# Substitutions in a nanobody against a DUF3299 protein

The target is a DUF3299 domain-containing protein from Chitinophagaceae.

Target sequence: MNKFILLVSCLGVLQSFVLQNEVLPVSWDTLQDVPFREAFVKEIGGYMLFPNFTPALKKLDGKIVRIEGYVVPFDKTGAKIALSANSYAACFFCGKAGPASVMTINLKVPNTKYRTDQYRSFKGKLRLNEKDVNEFYYILEGAEQVKQ

Starting nanobody, numbered sequentially along the chain: QVQLQESGGGLVQAGGSLRLSCAASGGTDDIFAMAWFRQAPGKAREFAAGITWIDGRADYEDSVKGRFTISRDNAKNTMYLQMNSLKPEDTAVYYCAAARLVDIARGGRPEGYSYWGKGTQVTVSS

Predicted complex (target, then binder):
Amino acid sequence: MNKFILLVSCLGVLQSFVLQNEVLPVSWDTLQDVPFREAFVKEIGGYMLFPNFTPALKKLDGKIVRIEGYVVPFDKTGAKIALSANSYAACFFCGKAGPASVMTINLKVPNTKYRTDQYRSFKGKLRLNEKDVNEFYYILEGAEQVKQ
Amino acid sequence: QVQLQESGGGLVQAGGSLRLSCAASGGTDDIFAMAWFRQAPGKAREFAAGITWIDGRADYEDSVKGRFTISRDNAKNTMYLQMNSLKPEDTAVYYCAAARLVDIARGGRPEGYSYWGKGTQVTVSS
């Protein structure tokens, strides 16, 4: 009787671990396939672009993903970096980069040694941001660098 | 609250030089980039030069490339614009601006720059 109870408990735990450990490769082509809407933002006194996330993108929300891109440091503490589809030399800020071409990488372990235009791969939990004007559209939570 | 203060503007003859400074103060920890914009009379404000704060990468508008040099001193929270070989067409009010990375990406230029100085006049006479 105790052996069957222990076996059922172990199987339930193993099923949870398998579901949580799936790492989905994600491309910038997928992330950039998003319509925008322009909306007035009172706090800024102007218009900003907001994402109308598609059903395909919404399926990625909360998933463990892997993505690669160009690093852009922007936080002095090293707790987070940006990851871009485009290098800085490709005019990151000239409109072609756009807000769907960049994400926040919230590092599991802070690191101040990243340099602009290093090409790196990261895994973490993807979060979609539809409404917060203080964040990018895409955020990778608990992120760590992985092999390319 | 980030505050930006420009200095170094003035009157100069064509071919001359000026150096602009922009001191940043207040909550500067989120600043990704600082830039100089300029506005000639009757014209829209336009990007002239920008620099990233952490690793000092510079970008220039084509009409100033080779004549203007942007730099920064992180210890002083100050950005500089060295303007050489000045032309009458460089006459404008020069504004210091600062932005978070998220503001630039979502707003574009200049709309992505959230913090602005009051500007400093540069006048280049023939």
């Amino acid at each position: 009787m105790n052996k069957f109870i222990l076996l059922v408990s172990c199987l339930g735990v193993l099923q949870s671990f398998v579901l949580q450990n799936e790492v989905l490769p994600v491309s910038w082509d997928t992330l950039q396939d998003v319509p925008f809407r322009e909306a007035f933002v009172k706090e800024i006194g102007g218009y900003m672009l907001f994402p109308n996330f598609t059903p395909a993108l919404k399926k990625l929300d909360g998933k463990i993903v892997r993505i690669e891109g160009y690093v852009v440091p922007f936080d002095k503490t090293g707790a987070k970096i940006a990851l871009s589809a485009n290098s800085y030399a490709a005019c990151f800020f000239c409109g072609k980069a756009g807000p769907a071409s960049v994400m926040t990488i919230n590092l599991k372990v802070p690191n101040t040694k990243y340099r602009t235009d290093q090409y790196r791969s990261f895994k973490g939990k993807l979060r979609l941001n539809e409404k917060d004007v203080n964040e990018f559209y895409y955020i990778l939570e608990g992120a760590e660098q992985v092999k390319q | 609250q980030v505050q930006l203060q420009e200095s170094g503007g003035g009157l100069v003859q064509a071919g001359g030089s000026l150096r602009l400074s922009c001191a940043a103060s207040g909550g500067t920890d989120d600043i990704f980039a600082m830039a100089w914009f300029r506005q000639a009379p009757g014209k829209a404000r336009e990007f002239a030069a920008g620099i990233t704060w952490i690793d000092g990468r510079a970008d220039y508008e084509d009409s100033v490339k080779g004549r203007f040099t942007i730099s920064r001193d992180n210890a002083k929270n100050t950005m500089y614009l060295q303007m050489n070989s000045l032309k009458p067409e460089d006459t404008a009010v020069y504004y210091c601006a600062a932005a978070r990375l998220v503001d630039i990406a979502r707003g574009g230029r200049p709309e992505g720059y959230s913090y602005w100085g009051k500007g400093t006049q540069v006048t280049v006479s023939s």

All structures and outcomes here are computed rather than measured, with each substitution judged by how a prediction model rates the interface.

## Ile104 to Asn

Changing Ile104 to Asn in the binder's CDR3 loop makes predicted binding weaker. Isoleucine rests against the ring of target Phe93, which a polar amide probably suits less well. The mutant cannot be placed reliably on the target, so its new contacts are unknown. The starting sequence remains the working design.

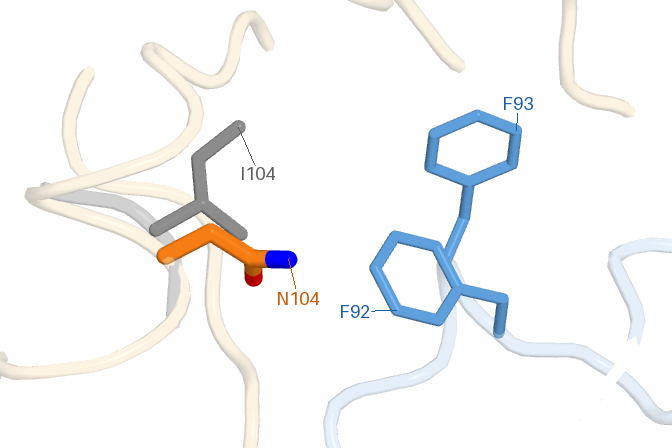
Ile104 to Asn, with the old side chain in gray, the new one in orange, and target Phe92 and Phe93 in blue. Dashes in these pictures mark polar contacts in a single prediction; the discussion ignores those that don't recur across predictions.

## Arg57 to Val and Val102 to Thr

With Arg57 to Val in CDR2 and Val102 to Thr in CDR3, computed binding is about the same. Arginine touches target Tyr88 and Thr116, hydrogen-bonds to the Thr116 backbone and forms a salt bridge with Asp117, whereas valine only leans on Thr116. Threonine, similar in shape to the valine it replaces, keeps target Asn134 and Phe136 but loses Glu135. The salt bridge seems dispensable in this pairing, and neither substitution is kept.

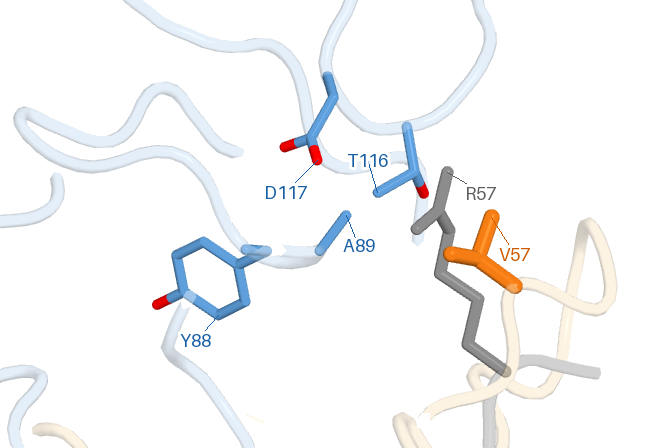
Arg57 to Val beside target Tyr88, Thr116 and Asp117.

## Ala105 to Val

Predicted binding is stronger after Ala105 to Val in CDR3. Alanine reaches only target Phe136, while valine also meets Pro99 and the target's own Val102. Its two extra methyl groups probably fill a hydrophobic space that alanine leaves partly empty. Val105 joins the working design.

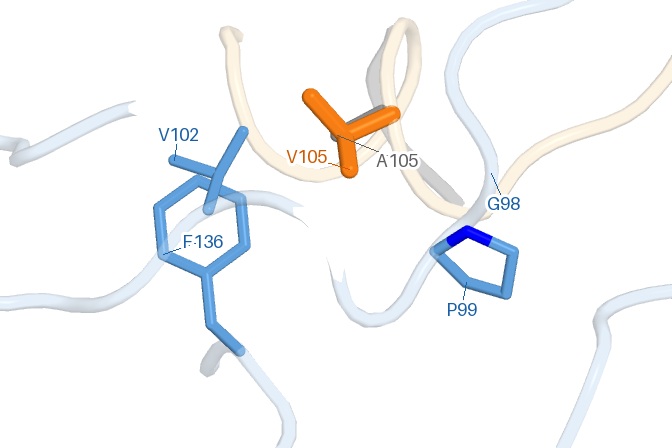
Ala105 to Val among target Pro99, Val102 and Phe136.

## Ile54 to Gly and Leu101 to Phe

This mutant combines Ile54 to Gly in CDR2 with Leu101 to Phe in CDR3, and computed binding goes down sharply. Isoleucine lies along target Phe74, Asp75 and Lys76, where glycine makes no lasting contact. Phenylalanine retains leucine's partners, target Phe74 and Phe136, and adds Ala82. Lost packing at 54 is a plausible cause, but the bulkier ring at 101 could also contribute. Both substitutions are dropped.

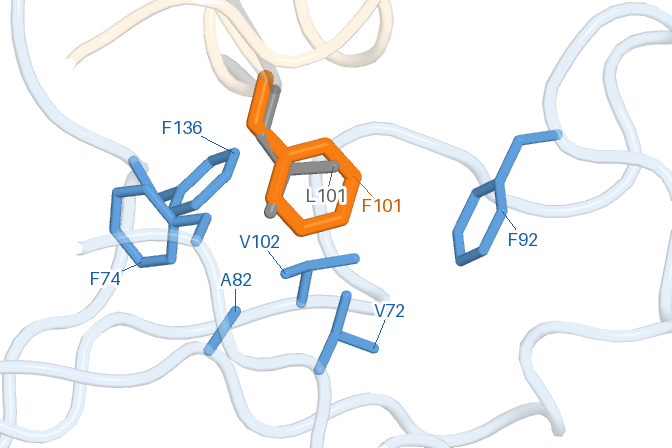
Leu101 to Phe near target Phe74, Ala82 and Phe136.

## Ile54 to Met and Asp55 to Ser

Two neighboring CDR2 substitutions, Ile54 to Met and Asp55 to Ser, give weaker predicted binding. Methionine holds target Phe74 and Lys76 but not Asp75, and serine only grazes target Thr116, to which aspartate hydrogen-bonds. Binder Thr52 and Arg57 also come away from target Tyr88, suggesting a looser fit along the loop. The two effects cannot be separated, and the working design stands.

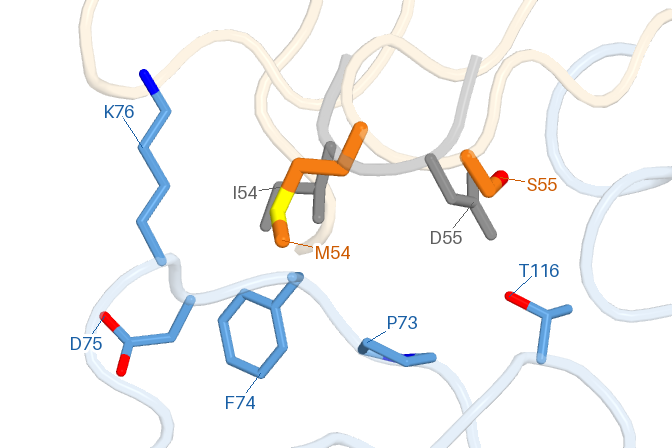
Ile54 to Met and Asp55 to Ser with target Phe74, Asp75, Lys76 and Thr116.

## Thr52 to Phe and Ser114 to Asn

Thr52 to Phe in CDR2, together with Ser114 to Asn in CDR3, leaves predicted binding essentially unchanged. The ring keeps threonine's contact with target Tyr88 and adds Phe93, while asparagine settles against target Ile44, which serine only brushes. Elsewhere, binder Asp29 gains a salt bridge to target Lys76, but binder Asp55 loses its hydrogen bond to Thr116. Gains and losses may cancel, and the pair is set aside.

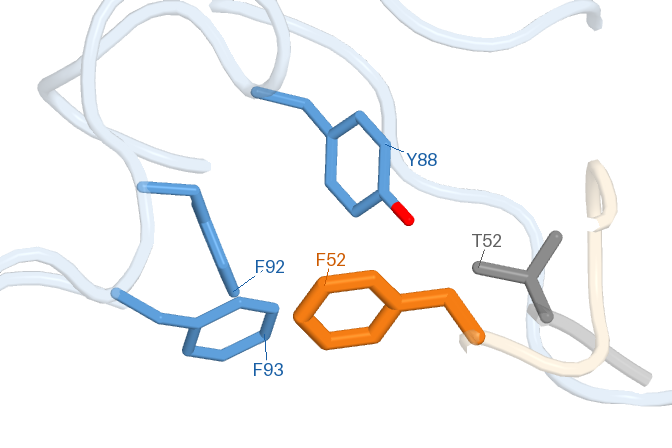
Thr52 to Phe beside target Tyr88, Phe92 and Phe93.

## Arg106 to Gly

After Arg106 to Gly in CDR3, predicted binding is much weaker. Arginine lies against target Met48 and Tyr137 and hydrogen-bonds to the backbone of Leu49, Asp132 and Glu135. Glycine makes only glancing contacts, the binder shifts, and its Val105 leaves target Phe136. This suggests that the long side chain anchors the loop, and Arg106 stays.

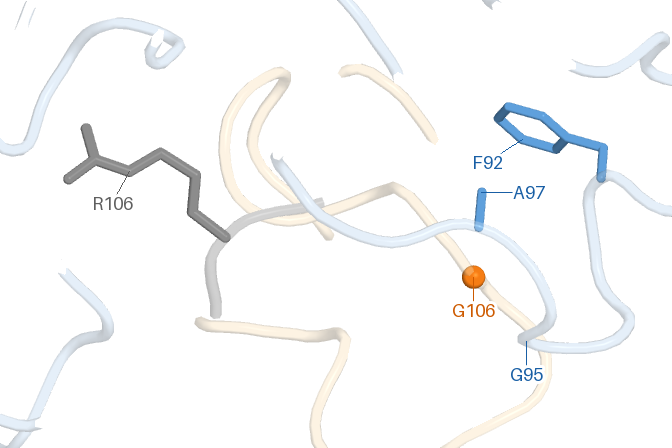
Arg106 to Gly near target Phe92, Gly95 and Ala97, with the old binder laid onto the new pose.

## Arg106 to Ser

At the same position, Arg106 to Ser sends computed binding down. Serine just skims target Met48, Leu49 and Pro99 and reproduces none of arginine's hydrogen bonds. Being polar is apparently not enough when the side chain is too short to reach those backbone groups. The working design keeps its arginine.

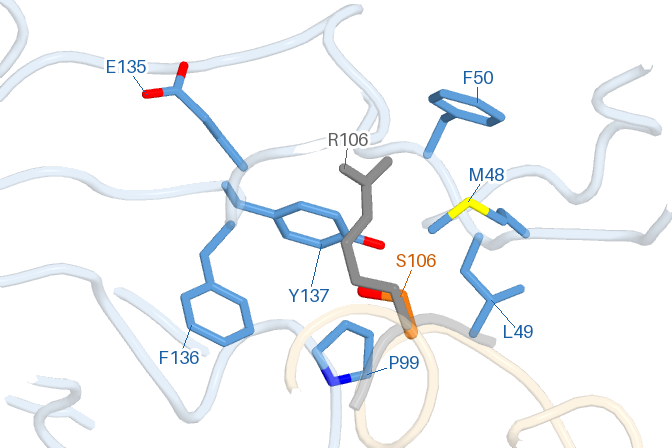
Arg106 to Ser with target Met48, Leu49, Pro99, Glu135 and Tyr137.

## Arg106 to Gln and Gly108 to Ser

When Arg106 to Gln is paired with Gly108 to Ser in CDR3, computed binding holds roughly level. Glutamine loses target Met48 and Asp132 but keeps the main-chain bond to Leu49, touches Pro99, Phe136 and Tyr137, and hydrogen-bonds to the backbone of Glu135 and Tyr137. Where glycine hardly meets the target, serine bonds to Glu38 and, through its main chain, to Tyr47. A long neutral donor may stand in for arginine, or Ser108 may be offsetting a loss. Neither is carried forward.

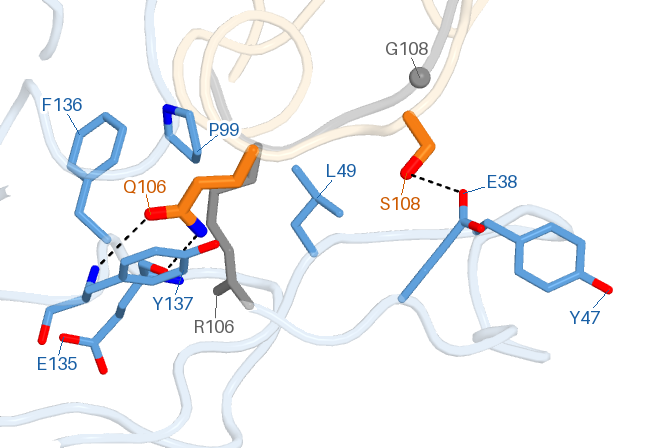
Arg106 to Gln and Gly108 to Ser with target Glu38, Tyr47, Leu49, Glu135 and Tyr137.

## Phe32 to Lys and Asp59 to Val

The mutant carrying Phe32 to Lys in CDR1 and Asp59 to Val in CDR2 has far weaker predicted binding. Phenylalanine sits among target Val72, Phe74 and Phe92, whereas lysine touches only Phe74 and bonds to its backbone. Position 59 moves from target Phe93 to Tyr88 and Ala89, and the binder changes position. Putting a charge on a hydrophobic patch is likely costly, though Val59 may share the blame. Both are discarded.

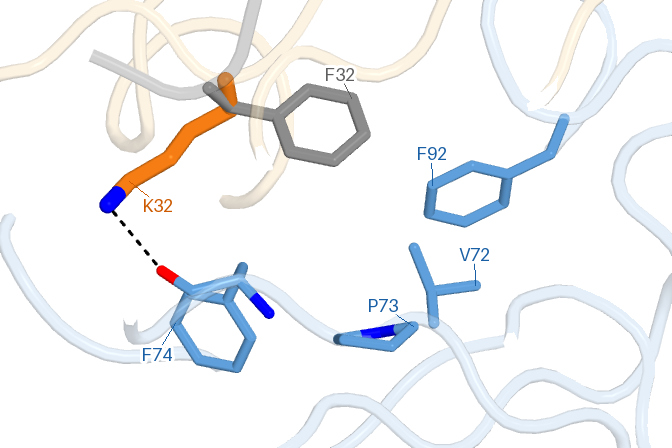
Phe32 to Lys near target Val72, Phe74 and Phe92.

## Arg109 to Asn

With Arg109 to Asn in CDR3, computed binding goes up. Arginine only brushes target Gly95, and asparagine has no consistent partner, so the contacts do not explain the gain. Asn109 enters the working design alongside Val105.

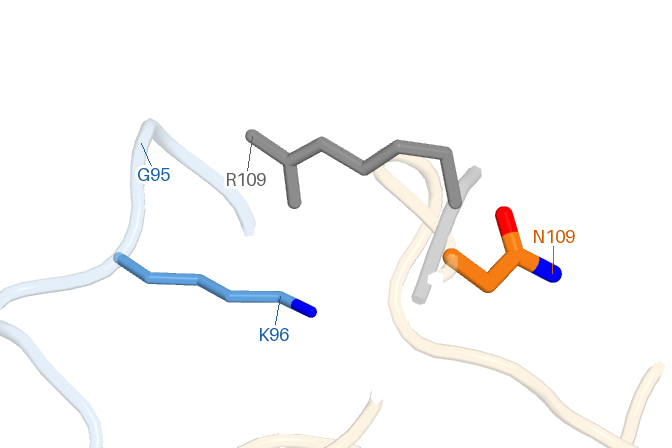
Arg109 to Asn near target Gly95 and Lys96.

## Val102 to Gly

Changing the binder's Val102 to Gly in CDR3 brings computed binding down steeply. Valine lies across target Asn134, Glu135 and Phe136, and glycine holds none of them. The binder moves, breaking the hydrogen bond from its Arg100 to target Asn134 and parting its Val105 from target Pro99. Since threonine is tolerated in the earlier double mutant, a side chain of about this size is probably what matters. Valine is retained.

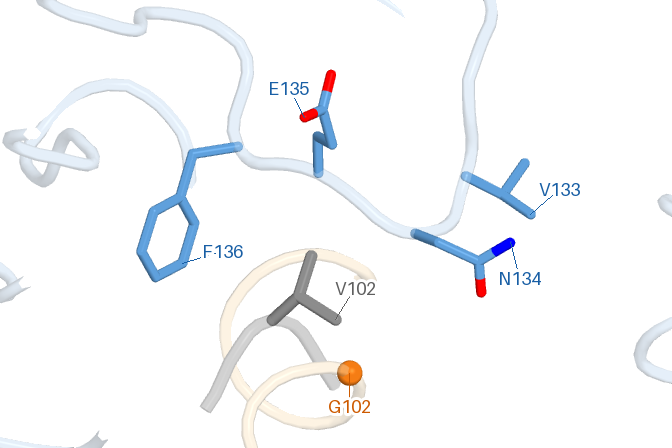
Val102 to Gly beside target Asn134, Glu135 and Phe136.

## Asp55 to Thr

Asp55 to Thr in CDR2 yields weaker predicted binding. The hydrogen bond to target Thr116 gives way to a faint touch, as it does with serine. Here the substitution stands alone, so the loss can be assigned to position 55, where a carboxylate probably accepts that bond better than a short hydroxyl side chain can. Asp55 stays.

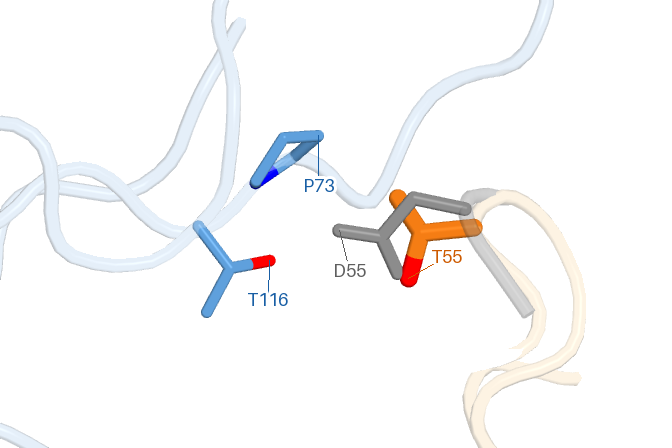
Asp55 to Thr with target Pro73 and Thr116.

## Asp55 to Thr and Tyr113 to Phe

Combining Asp55 to Thr with Tyr113 to Phe in CDR3 also leaves predicted binding weaker than in the working design. Phenylalanine rests more fully on target Phe93 than tyrosine does, but the bond from position 55 to Thr116 is again missing, and binder Thr52 and Arg57 lose target Tyr88. The added ring contact does not appear to make up for Thr55, and neither substitution is adopted.

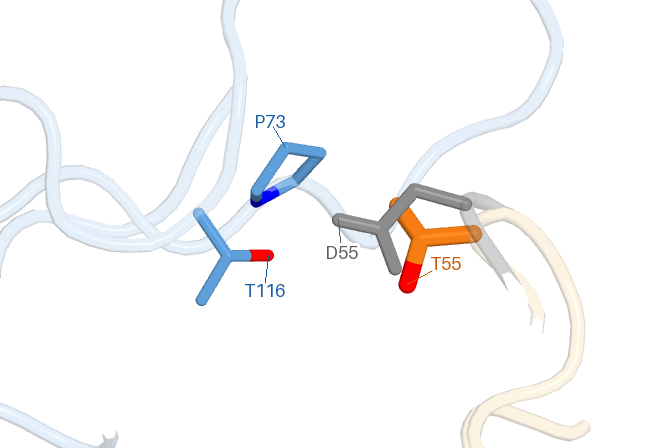
Asp55 to Thr in the double mutant, with target Pro73 and Thr116.

## Gly107 to Arg and Asn109 to Thr

Gly107 to Arg and Asn109 to Thr, both in CDR3, make predicted binding stronger. Glycine only skirts the target strand from Tyr47 to Leu49, while arginine lies against Ile44 and Met48, probably using its long hydrocarbon stem. Unlike asparagine, threonine engages the target, touching Phe93 and Cys94 and hydrogen-bonding to the Phe93 backbone. Binder Asp55 and Arg57 gain bonds to the backbone of target Thr116, although CDR3 loses its main-chain pairing with Tyr47 and Leu49. Either substitution could account for the gain, and both are kept.

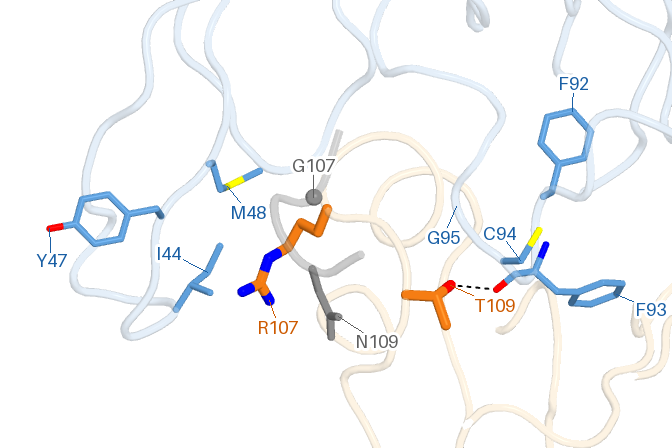
Gly107 to Arg and Asn109 to Thr with target Ile44, Met48, Phe93 and Cys94.

## Thr52 to Val

Thr52 to Val in CDR2 makes little difference to computed binding. Threonine now contacts target Phe93, and the similarly shaped valine touches Tyr88 as well, while binder Ile54 loses target Phe74 and Asp75. As with phenylalanine here, the result suggests that the hydroxyl is not essential. The working design keeps Thr52.

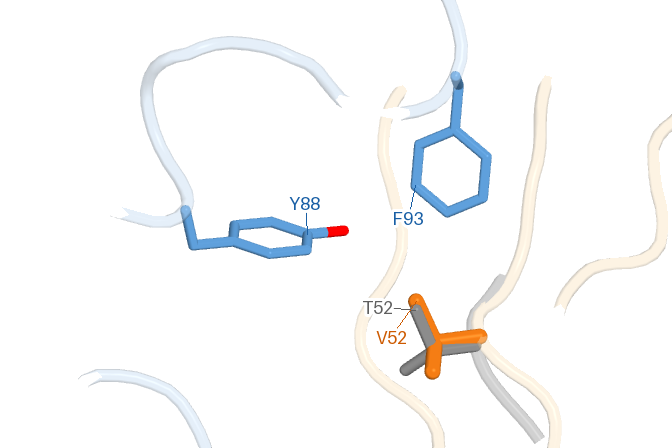
Thr52 to Val beside target Tyr88 and Phe93.

## Ala33 to Glu

Following Ala33 to Glu in CDR1, predicted binding is far weaker. Alanine's methyl group sits against target Phe93, whereas glutamate only grazes Tyr88. The binder is displaced, its Phe47 and Thr52 lose Phe93 too, and the salt bridge from its Asp29 to target Lys76 breaks. A larger, charged side chain probably cannot fit beside that ring, and Ala33 is retained.

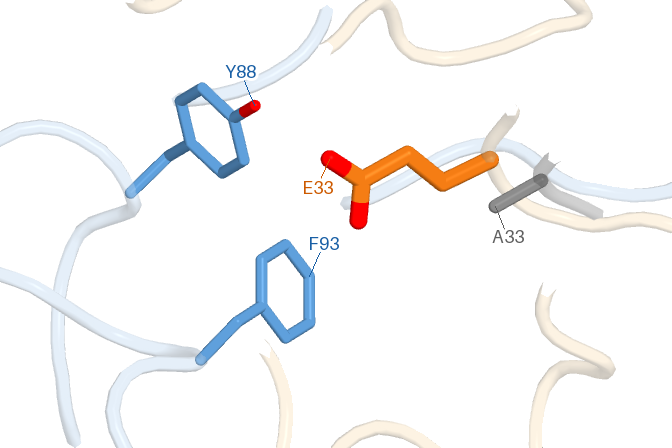
Ala33 to Glu near target Tyr88 and Phe93.

## The final design and what the target favors

The best design overall carries Ala105 to Val, Gly107 to Arg and Arg109 to Thr (by way of Asn), and its predicted binding is much stronger than the starting nanobody's.

Final sequence: QVQLQESGGGLVQAGGSLRLSCAASGGTDDIFAMAWFRQAPGKAREFAAGITWIDGRADYEDSVKGRFTISRDNAKNTMYLQMNSLKPEDTAVYYCAAARLVDIVRRGTPEGYSYWGKGTQVTVSS

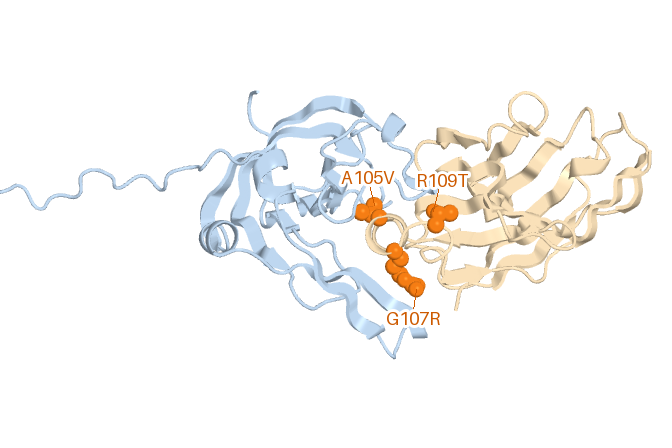
The final complex, with the target in pale blue, the binder in pale orange and the side chains that differ from the start as orange spheres.

The predictions favor a binder that covers the target's aromatic rings with nonpolar side chains. Binder Phe32, Ile54 and Leu101 gather around target Phe74, and binder Leu101, Val102 and Val105 around Phe136, with valine preferred over alanine at 105. Target Phe93 is met by the binder's small Ala33 and framework Phe47.

Among polar contacts, the predictions favor aspartate at 55 for target Thr116 and a long hydrogen-bond donor at 106 to reach the target backbone. Arginine at 107 and threonine at 109 are favored as a pair. Position 52 appears permissive, and 57 may be too.

The changes to avoid are those that lower computed binding: glycine at 102, glycine or serine at 106, glutamate at 33, threonine at 55 and asparagine at 104. Lysine at 32 and glycine at 54 are also suspect, though each appears only in a double mutant.